Shaping a nanobody against a streptococcal NTP pyrophosphohydrolase

An arginine stands on a strand at this site, offering a positive charge among histidines, aspartates and hydrophobic side chains. It belongs to the target, an NTP pyrophosphohydrolase from Streptococcus sanguinis, and the binder was a nanobody. Every structure and outcome described here was computed, not measured.

Target: MTVKLISHTLIEKEGKYLLIKRSKIKRGLPNVYPSYWDIPGGSVEENELPREAALREAMEEVNQKILIDKIIHEDSQFDASKDTVFTRLVYAGRITEQRDIILVP

Starting nanobody: QVQLVESGGGLVQAGGSLRLSCAASGRTSSILIIGWFRQAPGKERDIVAAIFLLVDRTYYADSVKGRFTISRDNAKNTVYLQMNSLKPEDTAVYYCNALAFGPSSSGRYVSWGQGTQVTVSS

Numbering runs sequentially along each chain, without an antibody scheme, making that arginine Arg88. Edited residues are always the nanobody's, and the residues they touch are the target's. Each variant was built on, and compared with, the best design so far, called the reference.

The first variant was Phe52→His + Arg108→Phe. Phe52, in CDR2, rested on Leu19, while Arg108, in CDR3, formed a salt bridge with Asp38 near the like charges of Arg22 and Arg88. It ranked worse, and no reliable binding pose emerged. A polar histidine beside leucine or a rigid ring at 108 may have fitted poorly, but the two cannot be separated.

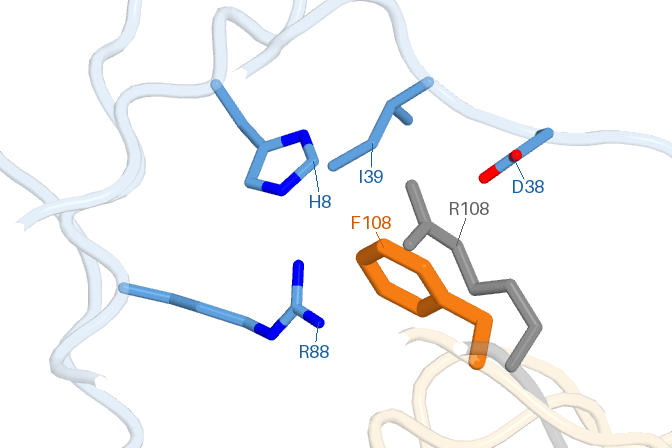
Arg108→Phe, laid onto the earlier pose near His8, Asp38, Ile39 and Arg88, with the old side chain gray, the new one orange and target residues blue. Dashes in these pictures mark polar contacts in a single prediction; the text counts only contacts that most of the models share.

Arg27→Gly removed a CDR1 side chain that paired with Asp75, hydrogen-bonded to the Ser76 backbone and lay against Gln77. The ranking hardly moved. Glycine made no lasting contact, so that salt bridge was apparently dispensable.

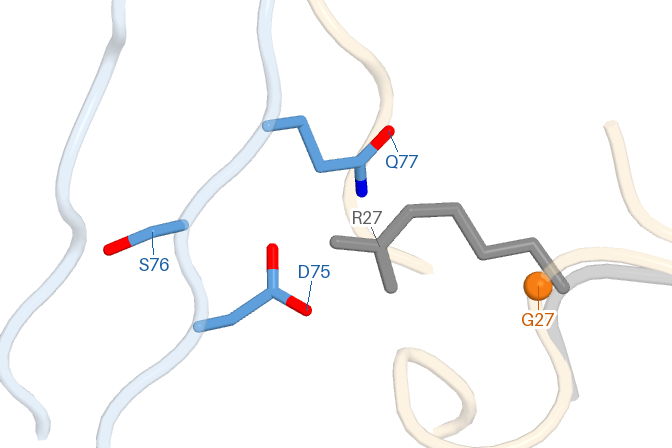
Arg27→Gly near the target's Asp75, Ser76 and Gln77.

Val110→Asn changed a CDR3 residue that only grazed Tyr33. The edit was predicted to stabilize the complex and entered the reference. Asparagine lay against Tyr36 and hydrogen-bonded to Trp37, including its backbone. Its amide probably satisfied polar groups in this loop that valine could not.

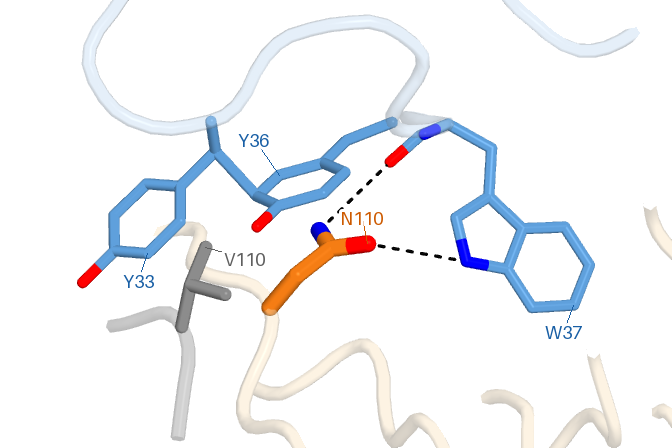
Val110→Asn with the target's Tyr33, Tyr36 and Trp37.

Ser105→Pro replaced a CDR3 serine resting on Phe86. The predicted effect was neutral. Proline kept that contact and added Ile6 and a backbone hydrogen bond to Arg88, a reminder that extra contacts need not bring a gain.

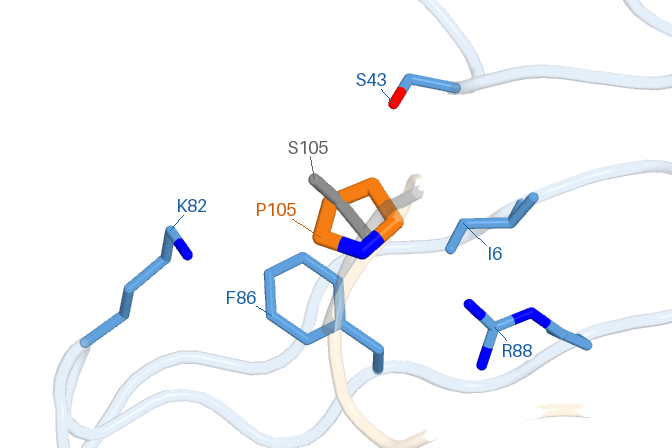
Ser105→Pro near the target's Ile6, Phe86 and Arg88.

In Phe52→Leu + Ser104→Gln, the phenylalanine had covered Tyr17 and Leu19, and the CDR3 serine had bonded to Arg88 through its backbone. This variant ranked level with the reference. Leucine retained Tyr17 and glutamine kept the backbone bond, suggesting that a smaller hydrophobic residue could serve at 52.

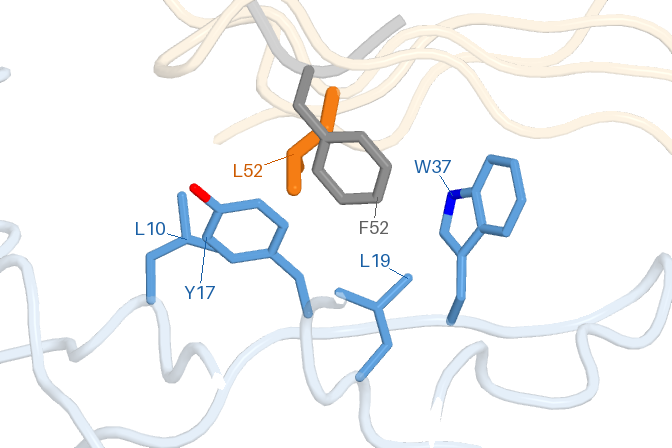
Phe52→Leu among the target's Leu10, Tyr17, Leu19 and Trp37.

Phe52→Met + Phe101→Leu + Ser106→Gly altered the same ring over Tyr17 and Leu19, along with two CDR3 residues. Phe101 sat among His8, Asp75, Arg88 and Val90 with a backbone bond to Gln77, and Ser106 brushed Arg88. Predicted binding was about the same. Methionine reached Leu10 and Tyr17, leucine kept His8, Asp75 and Arg88, and glycine stayed peripheral. Nonpolar bulk seemed sufficient in place of either ring.

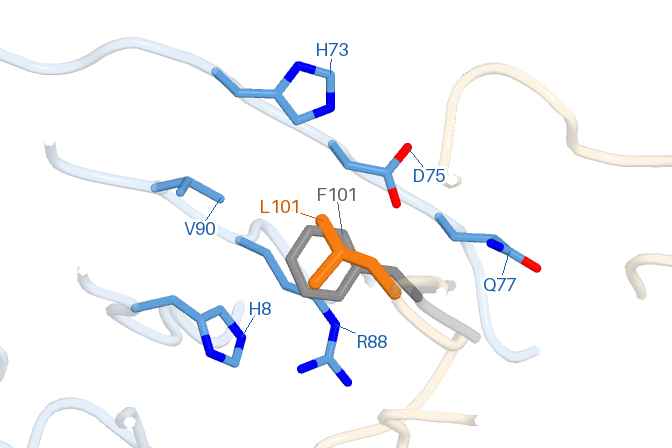
Phe101→Leu with the target's His8, Asp75, Arg88 and Val90.

Ser30→Met took away CDR1 hydrogen bonds to Asp75 and Gln77. The variant ranked much like the reference. Methionine leaned on Asp75 instead, so the serine's bonds were probably replaceable.

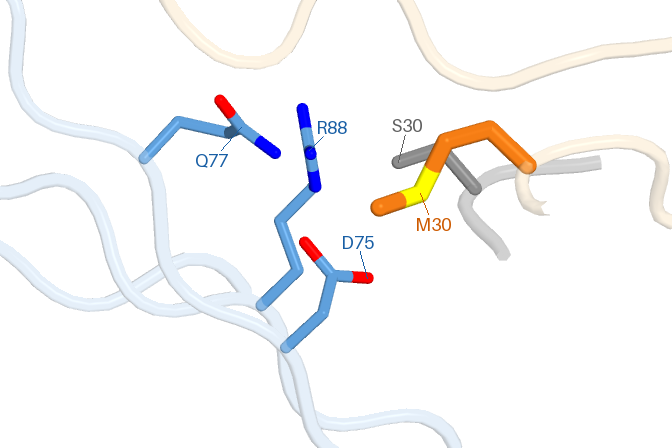
Ser30→Met near the target's Asp75, Gln77 and Arg88.

Next came Ser29→Trp + Gly102→Ser + Gly107→Ser. Ser29, in CDR1, skimmed His73 and Asp75. In CDR3, Gly102 had a backbone bond to Arg88, which Gly107 scarcely reached. No real change was predicted. Tryptophan met Gln77, Ser102 kept the bond and Ser107 found no stable partner. The nanobody's Ser104 traded Arg88 for Asp79 and Lys82, so gains and losses may have cancelled.

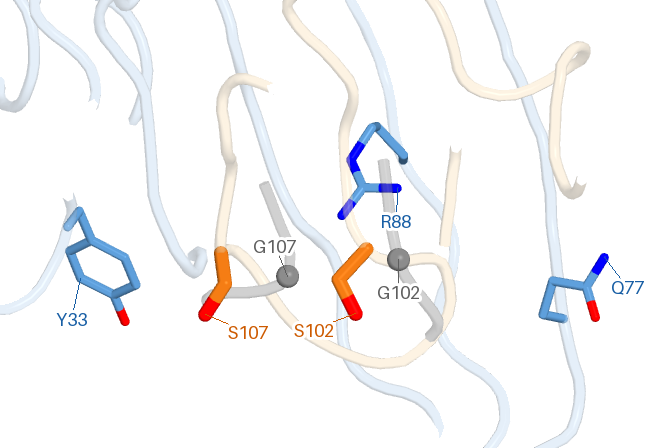
Gly102→Ser and Gly107→Ser with the target's Tyr33, Gln77 and Arg88.

Ala50→Ile + Ser104→Glu + Gly107→Ser involved a CDR2 alanine faintly touching Trp37, the serine backbone-bonded to Arg88 and the glycine at that arginine's fringe. The ranking held steady. Ile50 only brushed Leu19, and Ser107 remained marginal. Glutamate preserved the backbone bond without forming a salt bridge, so its charge apparently went unused.

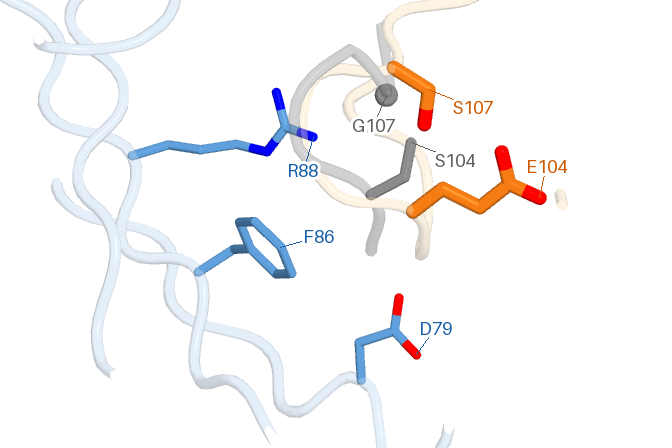
Ser104→Glu and Gly107→Ser near the target's Asp79, Phe86 and Arg88.

Leu99→Val + Ser105→Val changed CDR3 residues lying against Asp38 and Phe86, respectively. The pair was predicted to destabilize the complex. Val99 met Tyr33 and Tyr36, while Val105 met Ile6 and Gly42 and bonded to Arg88 through its backbone. Elsewhere, the nanobody's Phe37, Phe52 and Arg108 lost contact with the target's Trp37, Tyr17 and His8. The branched side chains may have shifted the fit, though neither was tested alone.

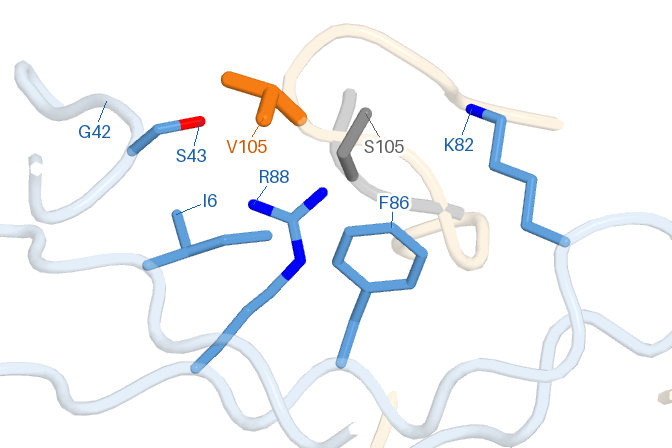
Ser105→Val near the target's Ile6, Gly42, Phe86 and Arg88.

Leu54→Thr shortened a CDR2 side chain touching Ile72, His73 and Val90. The predicted effect was negligible. Threonine kept only His73, but the nanobody's Val55 picked up Ile72, perhaps compensating.

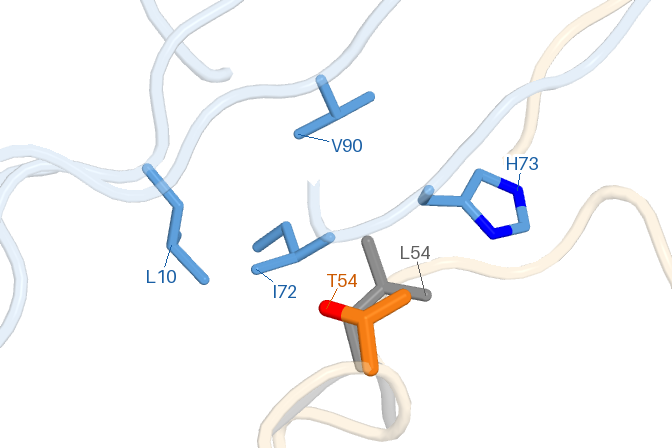
Leu54→Thr among the target's Leu10, Ile72, His73 and Val90.

Ser106→Thr added a methyl group to a residue at the edge of Arg88. It ranked neither better nor worse. Threonine was just as peripheral, which probably left the methyl little to do.

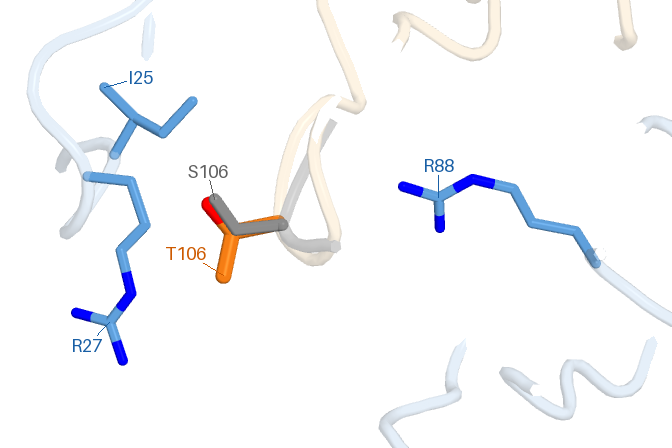
Ser106→Thr with the target's Ile25, Arg27 and Arg88.

For Ser30→Glu + Pro103→Leu + Ser105→Tyr, the old contacts were Ser30's bonds to Asp75 and Gln77, Pro103's light touches around Gln77 to Asp79, Phe86 and Arg88, and Ser105's contact with Phe86. Predicted binding stayed similar. Leucine grazed Gln77, and tyrosine lay against Lys82 and Phe86. Glutamate formed a salt bridge with Arg88 but sat near Asp75, so repulsion may have offset attraction.

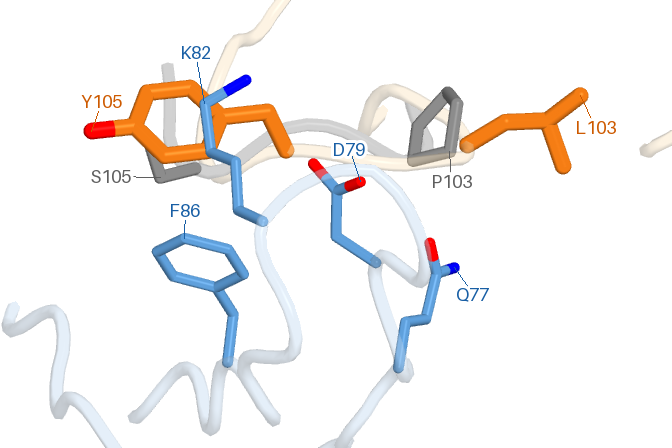
Ser105→Tyr and Pro103→Leu near the target's Gln77, Asp79, Lys82 and Phe86, with the old binder laid onto the new pose.

Ser30→His + Tyr59→Asn replaced the serine bonded to Asp75 and Gln77 and a CDR2 tyrosine with no consistent partner. This variant was predicted to bind far more tightly and became the reference. Histidine kept both bonds and leaned on Gln77. Asparagine bonded to the backbone of Gly15 and Tyr17 and touched Lys16, which gained a salt bridge with the nanobody's Asp62. A short amide plausibly let this edge close against the target's loop, although the edits share the credit.

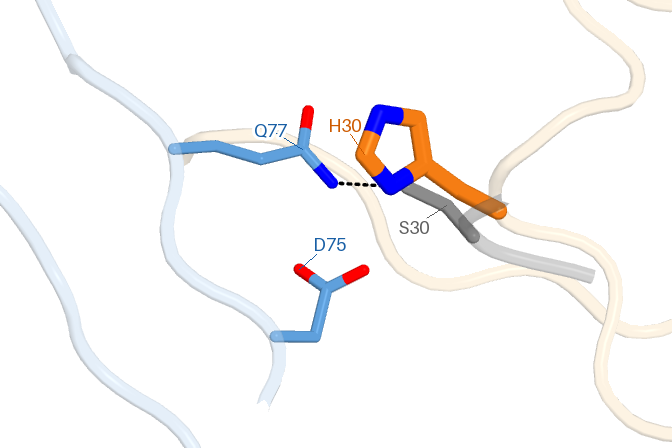
Ser30→His with the target's Asp75 and Gln77.

His30→Trp + Asn59→Tyr + Asn110→Met exchanged polar residues that bonded to Asp75 and Gln77, to the Gly15 and Tyr17 backbone, and to the Trp37 backbone, respectively. The predicted effect was strongly negative. Tryptophan lay against Asp75 and Gln77, tyrosine against the target's Pro105, and methionine against Tyr36 and Trp37, all without those bonds. Salt bridges from the nanobody's Glu44 and Asp62 to Lys21 and Lys16 also vanished. Bulk seemingly could not replace this set of polar contacts.

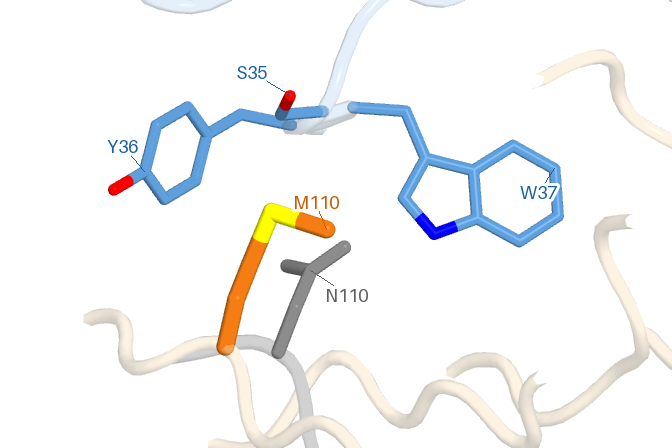
Asn110→Met near the target's Ser35, Tyr36 and Trp37.

Gly102→Ile + Ser104→Tyr + Ser106→Pro reworked CDR3, where Gly102 and Ser104 made backbone bonds to Gln77 and Arg88, respectively, and Ser106 hardly reached Arg88. It ranked better, and the edits were carried forward. The backbone partners swapped, with Ile102 taking Arg88 and Tyr104 taking Gln77. The tyrosine also spread over Gln77, Phe78, Asp79 and Phe86, while proline settled against Ile6 and Gly42. Together they probably covered the strands more fully and stiffened the loop.

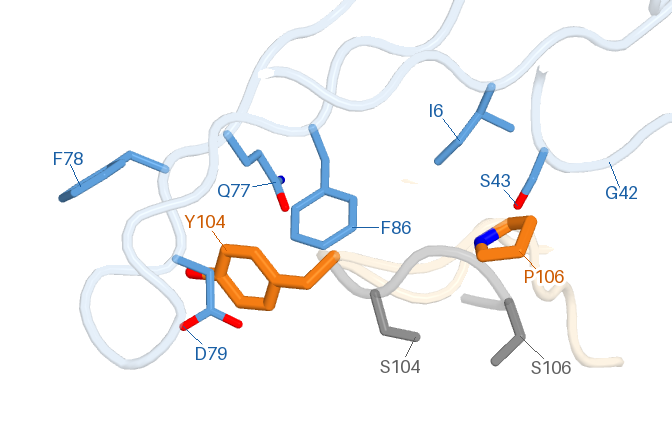
Ser104→Tyr and Ser106→Pro with the target's Ile6, Gly42, Gln77, Phe78, Asp79 and Phe86.

His30→Lys + Arg108→Leu replaced a histidine bonded to Gln77 and an arginine that touched His8, paired with Asp38 and bonded to the Ile39 and Gly41 backbone. The ranking was essentially unchanged. Lysine only skimmed Gln77, and leucine rested on His8 and Ile39. Nonpolar contact and relief from the like charge of Arg22 may have balanced the lost bonds.

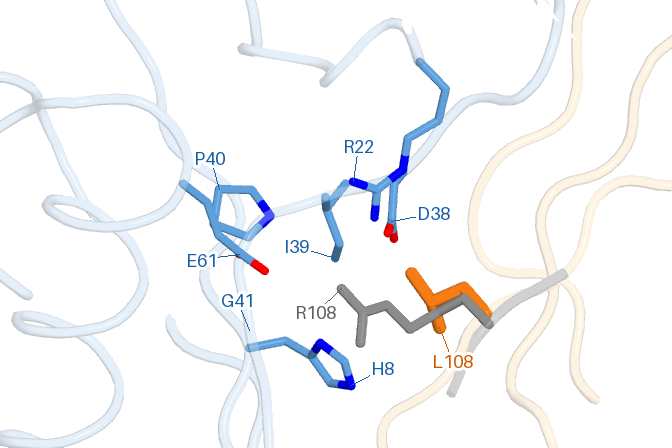
Arg108→Leu among the target's His8, Arg22, Asp38, Ile39 and Gly41.

The best design combined Ser30→His + Tyr59→Asn + Gly102→Ile + Ser104→Tyr + Ser106→Pro + Val110→Asn. It ranked far better than the start, with a confidently predicted interface.

Final nanobody: QVQLVESGGGLVQAGGSLRLSCAASGRTSHILIIGWFRQAPGKERDIVAAIFLLVDRTNYADSVKGRFTISRDNAKNTVYLQMNSLKPEDTAVYYCNALAFIPYSPGRYNSWGQGTQVTVSS

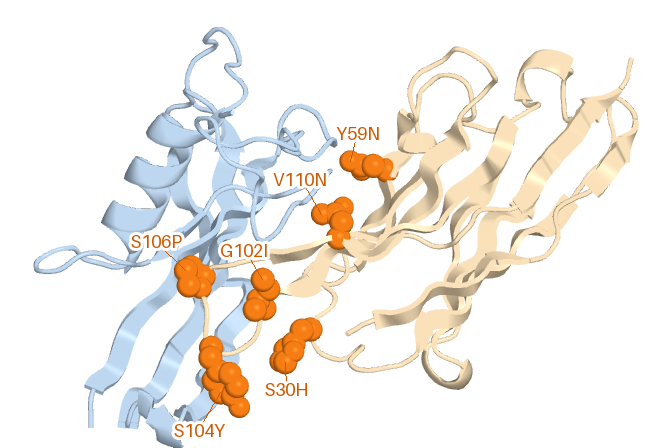
The final complex, with the target pale blue, the nanobody pale orange and side chains that differ from the start as orange spheres.

For this target, the predictions favored short amides facing loop backbone: nanobody Asn110 at Trp37, the only gain traced to a single edit, and Asn59 at Gly15 and Tyr17, introduced alongside His30. They also favored a CDR3 that bonded to Gln77 and Arg88 through its backbone, with Ile102, an aromatic ring at 104 and proline at 106 as a set. Hydrophobic residues at nanobody positions 52 and 101 covered the target's Tyr17 and His8 regions, and neither had to be aromatic. Position 30 was permissive, and the salt bridges from 27 and 108 appeared optional. The combinations to avoid were histidine at 52 with phenylalanine at 108, valines at both 99 and 105, and, above all, bulky replacements for the polar residues at 30, 59 and 110 together.